# Designing an antibody Fv against an archaeal Lrp regulator

The target is an archaeal DNA-binding transcriptional regulator of the Lrp family, or possibly one domain of it.

Target sequence: MSVGFVLINVTPGKERDVFDLLLKEPDIPEIYPLFGEYDLIAKVMVKDFDQLSDIVFNRIRKINGVTDTKTLTGGKF

Starting Fv, with the heavy and light chains each numbered sequentially: VH: QVQLVQSGAEVKKPGASVKVSCKASGYTDDGYRIHWVRQAPGQGLEWMGYIGTNNGVTKYNEKFKGKATMTSDTSASTAYMELSSLRSDDTAVYYCARDERGIMGLPYWGQGTTVTVSS VL: DIVMTQSPSTLSASVGDRVTITCKASQSISYLLAWYQQKPGKAPKLLISDASNLQSGVPSRFSGSGSGTEFTLTISSLQPDDFATYFCQQEYFQVGTFGQGTKLEIK

Every structure and binding outcome here comes from computation, with no experiment behind it.

Round 1. The replacement light S30->Y, in CDR-L1, makes computed binding go down. The serine forms a hydrogen bond with D20 on a target helix, whereas the tyrosine variant cannot be placed reliably on the target. Tyrosine also has a hydroxyl, but carries it at the far end of a ring, probably too far out to make the same bond. The starting design remains the incumbent.

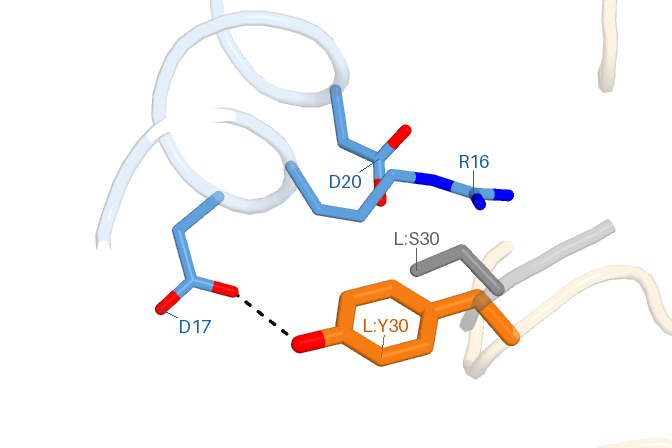
Light S30->Y beside target R16, D17 and D20, with the old side chain in gray, the new one in orange and the target's residues in blue. Here and below, any dashes link polar atoms that lie close in one sampled model; the text counts only contacts that most of the models share.

Round 2. With heavy G52->S in CDR-H2, computed binding goes up. The glycine has no consistent partner, and the serine only grazes target P26, but the Fv shifts its position. Heavy R33 gains hydrogen bonds to the backbone of target L23 and I28 while giving up its packing against P26. Heavy N54 moves its packing from target K47 to P26, and heavy N55 stops resting against target M45. The benefit may owe more to this rearrangement than to the serine's own contact. This variant becomes the incumbent.

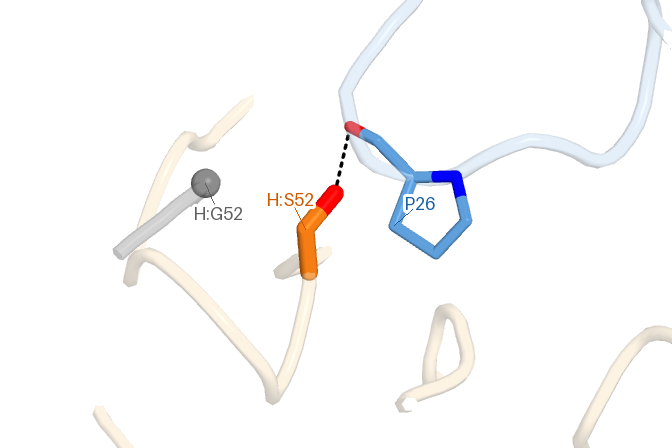
Heavy G52->S next to target P26.

Round 3. Heavy G31->S puts a serine into CDR-H1, and computed binding goes down. The glycine brushes target P26, and the serine brushes both P26 and D27 without forming a hydrogen bond. The loop may be giving up glycine's flexibility for little return, and the incumbent is unchanged.

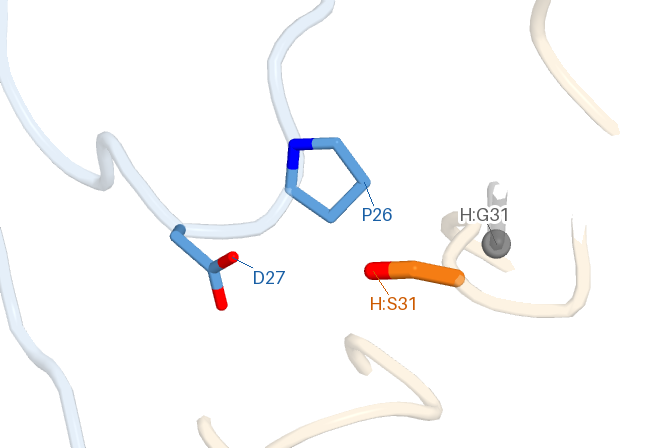
Heavy G31->S with target P26 and D27.

Round 4. Computed binding goes down sharply with heavy I103->F in CDR-H3. The isoleucine makes only marginal contact with target K24, yet with phenylalanine there is no dependable model of the complex. A rigid ring may be hard to accommodate in this version of the Fv, though so faint a contact explains little. The replacement is set aside.

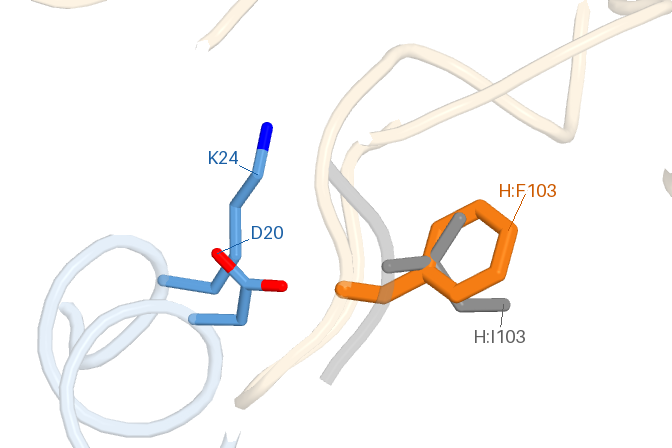
Heavy I103->F laid onto the earlier design's pose, near target D20 and K24.

Round 5. Heavy G102->K, also in CDR-H3, sends computed binding far down. The glycine's backbone forms a hydrogen bond with the backbone of target D20. Lysine holds no lasting contact, and neighboring heavy R101 loses its packing against target K24. A positive charge near an aspartate looks attractive, but a bond between backbones needs a close approach that a long side chain probably prevents. The glycine stays.

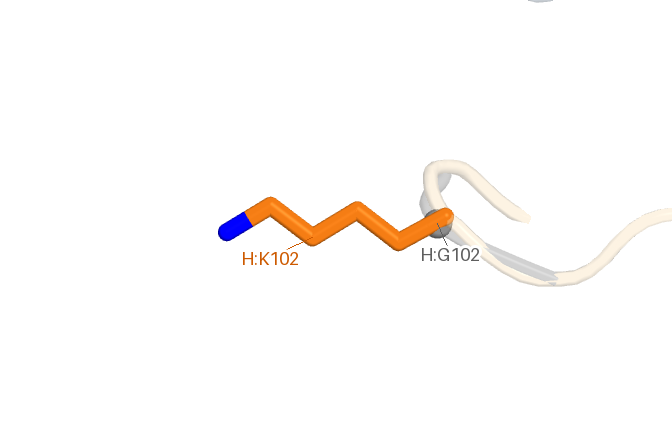
Heavy G102->K, with the old binder laid onto the new pose and no target residue close enough to draw.

Round 6. Four replacements arrive together: heavy G31->S, heavy I103->F, light Y31->E in CDR-L1 and light G96->A in CDR-L3. Computed binding goes up. The pose shifts, and heavy S31 now forms a hydrogen bond with target D27, while heavy F103 skims target K24 as the isoleucine did. Light E31 gives up the tyrosine's packing against target R16, and light position 96 has no stable contact before or after.

Elsewhere, heavy R33 regains its packing with target P26 but loses its bond to the I28 backbone. Heavy N54 leaves target P26 to lie against K47 and bond with Q51, and heavy D99 stops packing against target K24. All four replacements enter the incumbent, and none can be credited alone. Both heavy replacements were harmful singly, which suggests that their effects depend on the surrounding residues and the pose.

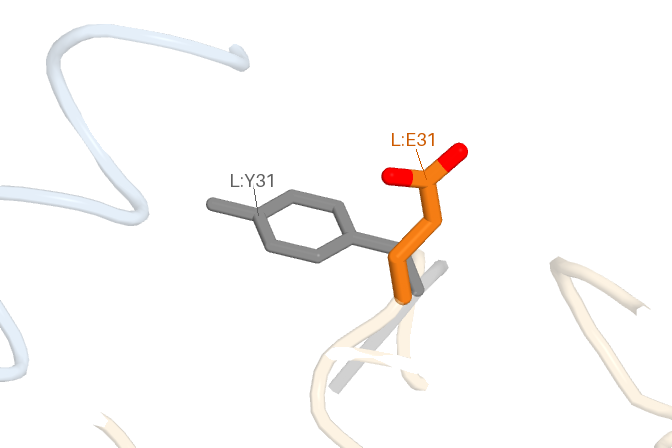
Light Y31->E, with the old binder laid onto the new pose and no target residue within drawing range.

Round 7. Another set combines heavy S52->D, heavy D99->S, light L32->I and light D50->S, and computed binding goes down steeply. In the incumbent, heavy S52 bonds to the backbone of target P26, and heavy D99 in CDR-H3 lightly touches that proline. Light L32 in CDR-L1 rests against target D20, and light D50 in CDR-L2 forms a salt bridge with target K24. The variant has no trustworthy pose. Removing the salt bridge or putting a carboxylate beside a backbone carbonyl could each be costly, but the effects cannot be separated here. The whole set is dropped.

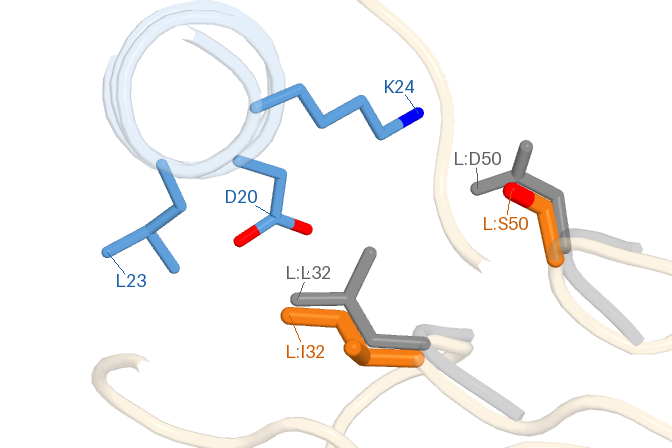
Light L32->I and light D50->S laid onto the earlier design's pose, with target D20, L23 and K24.

Round 8. When heavy Y32->W enlarges a ring in CDR-H1, computed binding goes down a long way. The tyrosine only just reaches target P26, and the tryptophan variant's placement is uncertain. That small contact does not explain the loss, although the larger ring might disturb the adjacent heavy S31 and R33. The incumbent keeps its tyrosine.

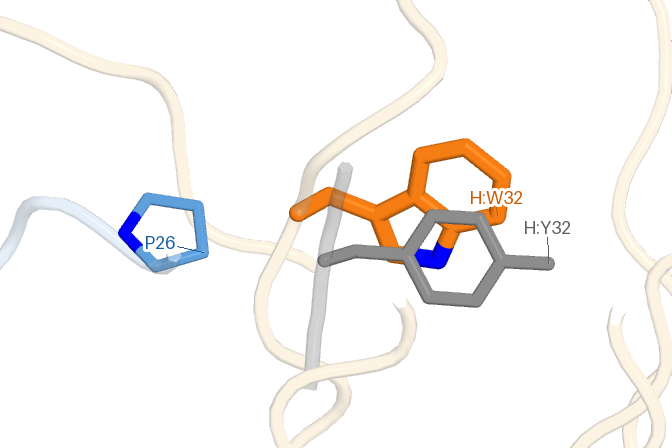
Heavy Y32->W alongside target P26.

Round 9. Heavy R33->T shortens the next residue in CDR-H1, and computed binding goes down markedly. The arginine lies against target P26 and donates hydrogen bonds to the backbone of L23 and E25, where a target helix gives way to a loop. With threonine, no convincing complex emerges. Its short side chain probably cannot reach the carbonyls that arginine spans, so the arginine is retained.

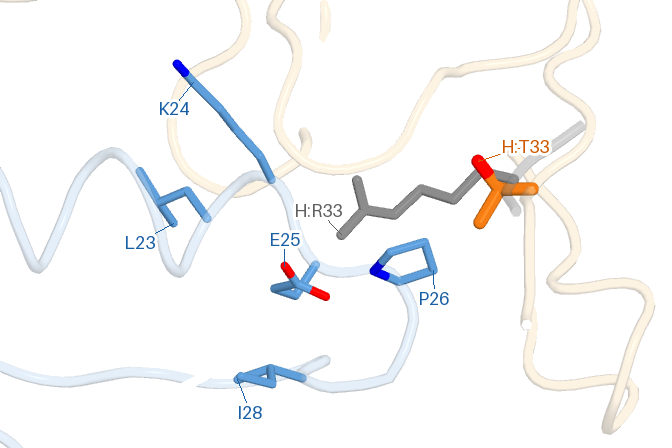
Heavy R33->T laid onto the earlier design's pose, among target L23, K24, E25, P26 and I28.

Round 10. The CDR-H3 replacement heavy D99->L takes computed binding far down. Direct contact is minimal either way, with aspartate grazing target P26 and leucine grazing K24. Elsewhere, heavy G102 loses its backbone bond to target K24, light S30 its bond to target D20, and light Y92 its packing with target L23, while heavy S52 gains packing with target P26. The aspartate may help hold CDR-H3 in a shape that seats both chains, and it stays in the incumbent.

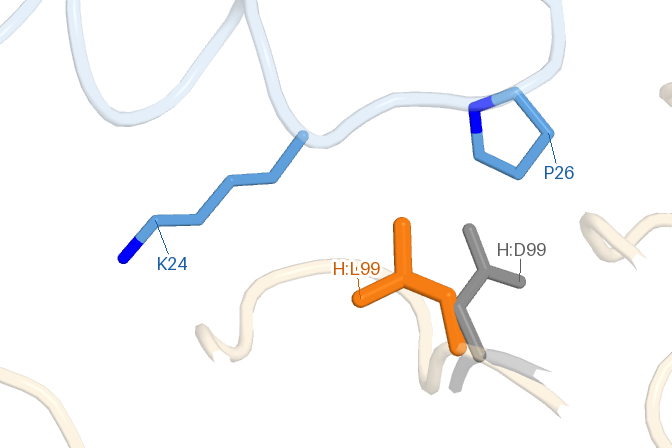
Heavy D99->L near target K24 and P26.

Round 11. Heavy T53->P brings a proline into CDR-H2, and computed binding goes up. Neither residue has a persistent contact with the target. Over on the light chain, Y92 gains a hydrogen bond to target D20 as light L32 stops packing against it. Proline restricts the backbone and might steady the loop that carries heavy S52, N54 and N55, but the contacts do not establish a cause. The proline joins the incumbent.

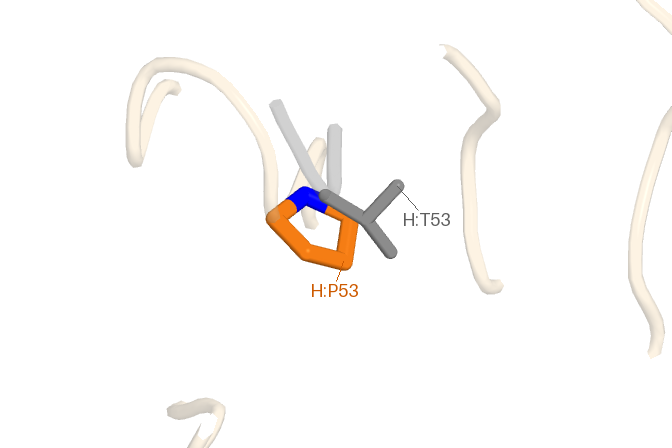
Heavy T53->P, with no target residue near enough to be drawn.

Round 12. Computed binding goes down heavily with heavy N55->M in CDR-H2. The asparagine sits against target M1 and M45 and forms hydrogen bonds with the backbone of P26 and M45. Methionine extends the packing to target V46 and K47 but makes neither bond. Heavy R33 also loses its bond to target L23, heavy V57 its packing with target P29, and light Y92 trades its bond to target D20 for packing with F19. Extra nonpolar contact seems a poor substitute for the amide's bonds, and the replacement is discarded.

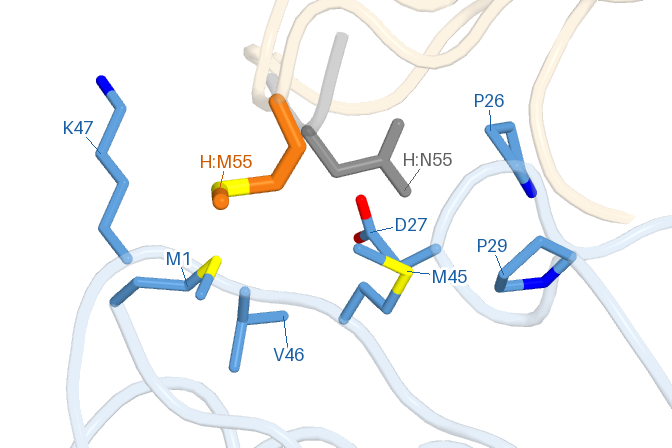
Heavy N55->M among target M1, P26, D27, P29, M45, V46 and K47.

Round 13. Light D50->T removes a charge from CDR-L2, and computed binding goes down sharply. The aspartate's salt bridge with target K24 disappears, and threonine finds no regular partner. Hydrogen bonds from heavy K59 to the target P29 backbone and from light Y92 to target D20 go too. The charge pair probably helps anchor the Fv, so its removal may also have contributed in round 7. The aspartate remains.

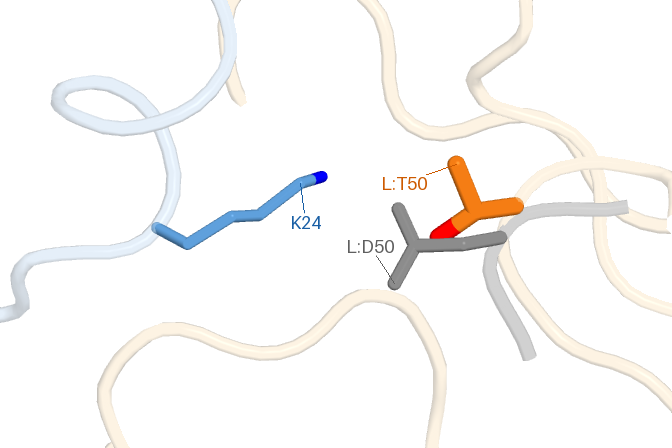
Light D50->T with target K24.

Round 14. With heavy N55->F, computed binding goes down by a wide margin. Like methionine, the ring lies against target M1, M45, V46 and K47, and it has no polar group to reproduce asparagine's bonds to the backbone. Heavy N54 loses its hold on target D27 and K47, and heavy R33 its bond to target L23, although light Y92 gains packing with target F19. Bulk here appears to unsettle the nearby polar contacts. The incumbent stands.

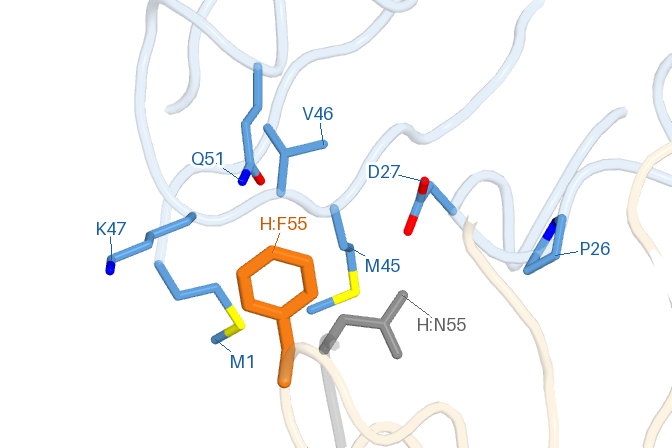
Heavy N55->F surrounded by target M1, P26, D27, M45, V46, K47 and Q51.

Round 15. Heavy R101->D reverses a charge in CDR-H3, driving computed binding far down. The arginine forms salt bridges with target E25 and D27 and packs against P26 and R59, despite sharing R59's positive charge. Aspartate keeps the P26 contact and pairs with R59, but it forfeits the original bridges and sits close to the negative E25. Heavy R33 also loses its bond to target L23. Matching the acidic loop apparently matters more than matching target R59, and the arginine is kept.

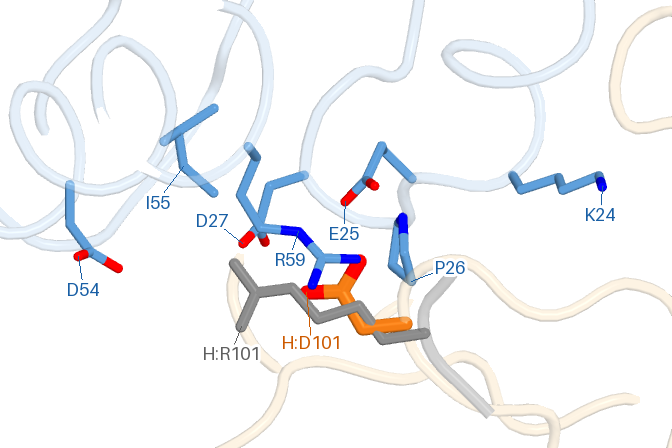
Heavy R101->D with target residues including E25, P26, D27 and R59.

Round 16. In CDR-L3, light Q94->G makes computed binding go down steeply. The glutamine rests against target L23 and forms hydrogen bonds with the backbone of L23 and I28. Glycine has no side chain to do either job, and the variant cannot be positioned with confidence. The glutamine, which likely fastens the light chain to the junction of helix and loop, is carried forward.

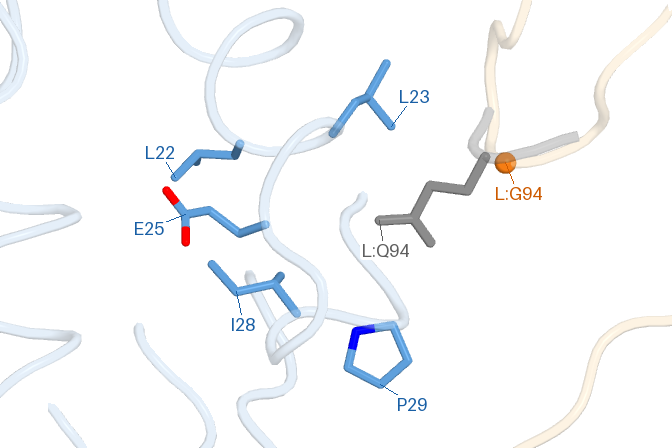
Light Q94->G laid onto the earlier design's pose, beside target L22, L23, E25, I28 and P29.

Round 17. Heavy N55->Y is next, and computed binding goes down a long way. Tyrosine packs against target M1, M45 and V46, keeps a bond to the M45 backbone and adds one to Q51, but lacks asparagine's bond to the P26 backbone. Heavy N54 loses target K47 and Q51, and heavy R33 loses target L23. New packing of heavy R101 with target E25 and light L32 with target D20 does not compensate. Even a polar ring seems too large for this spot, so the asparagine stays.

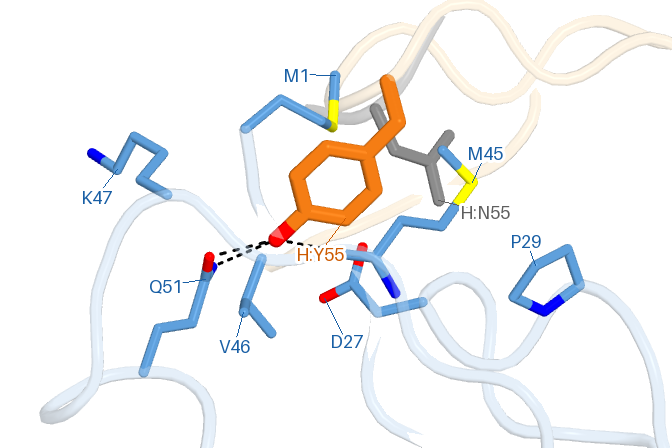
Heavy N55->Y with target M1, D27, P29, M45, V46, K47 and Q51.

Round 18. After heavy R33->Y in CDR-H1, computed binding goes down greatly. Arginine bonds to the backbone of target L23 and E25 while lying against P26, whereas the tyrosine variant yields no reliable pose. An aromatic ring can stack on proline, but a lone hydroxyl cannot mimic arginine's spread of hydrogen bond donors. Together with round 9, this suggests that the position needs both reach and donor capacity. The incumbent is unchanged.

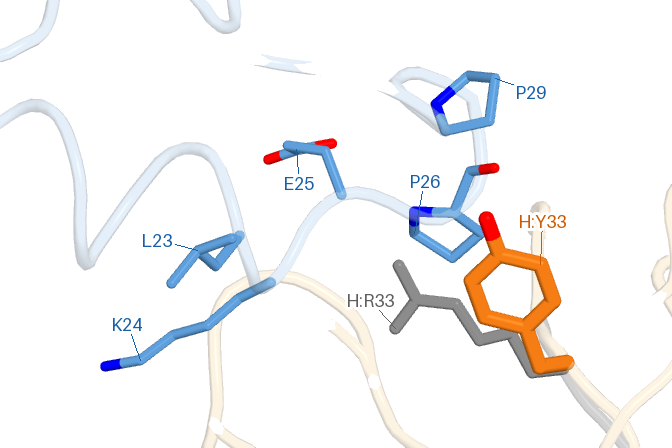
Heavy R33->Y laid onto the earlier design's pose, near target L23, K24, E25, P26 and P29.

The best design overall is the incumbent from round 11. It carries heavy G31->S, G52->S, T53->P and I103->F, together with light Y31->E and G96->A. Its computed binding is far above that of the starting design, and its interface is predicted with confidence.

Final Fv: VH: QVQLVQSGAEVKKPGASVKVSCKASGYTDDSYRIHWVRQAPGQGLEWMGYISPNNGVTKYNEKFKGKATMTSDTSASTAYMELSSLRSDDTAVYYCARDERGFMGLPYWGQGTTVTVSS VL: DIVMTQSPSTLSASVGDRVTITCKASQSISELLAWYQQKPGKAPKLLISDASNLQSGVPSRFSGSGSGTEFTLTISSLQPDDFATYFCQQEYFQVATFGQGTKLEIK

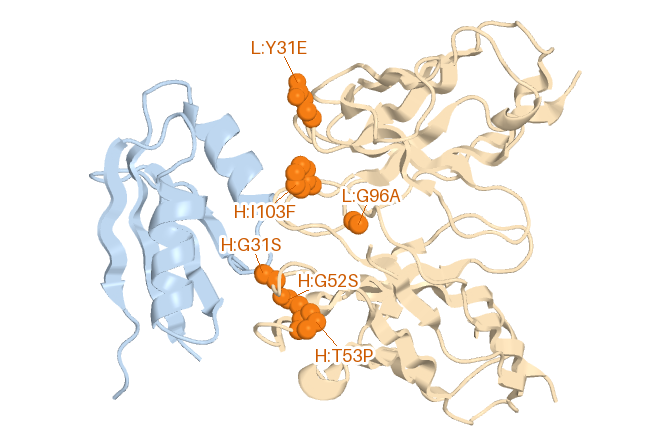
The whole final complex, with the target in pale blue, the binder in pale orange and the side chains that differ from the start as orange spheres.

The predictions favor a binder that forms hydrogen bonds with the target's exposed backbone from L23 to P29, and at M45. That calls for arginine's long reach at heavy 33, a compact amide at heavy 55, glutamine at light 94 and glycine at heavy 102, where the backbones meet. They also favor complementary charges, with heavy R101 facing target E25 and D27, and light D50 facing target K24.

Around this core, the preferred model has small polar residues: light S30 at target D20, heavy S31 at target D27, and heavy N54 at target D27 and Q51. Nonpolar packing comes from heavy V57 against target P29 and M45, and from light Y92 and F93 against target L23 and F19, though these three binder positions are never varied. The single replacements that raise computed binding, serine at heavy 52 and proline at heavy 53, lie beside the main contact residues and may work by positioning them.

The predictions argue against large side chains at heavy 55 and 102 or light 30, tryptophan at heavy 32, leucine at heavy 99, and removing or reversing the paired charges. They favor keeping the polar network intact over adding hydrophobic surface, while allowing that a replacement that lowers computed binding alone can belong to a combination that raises it.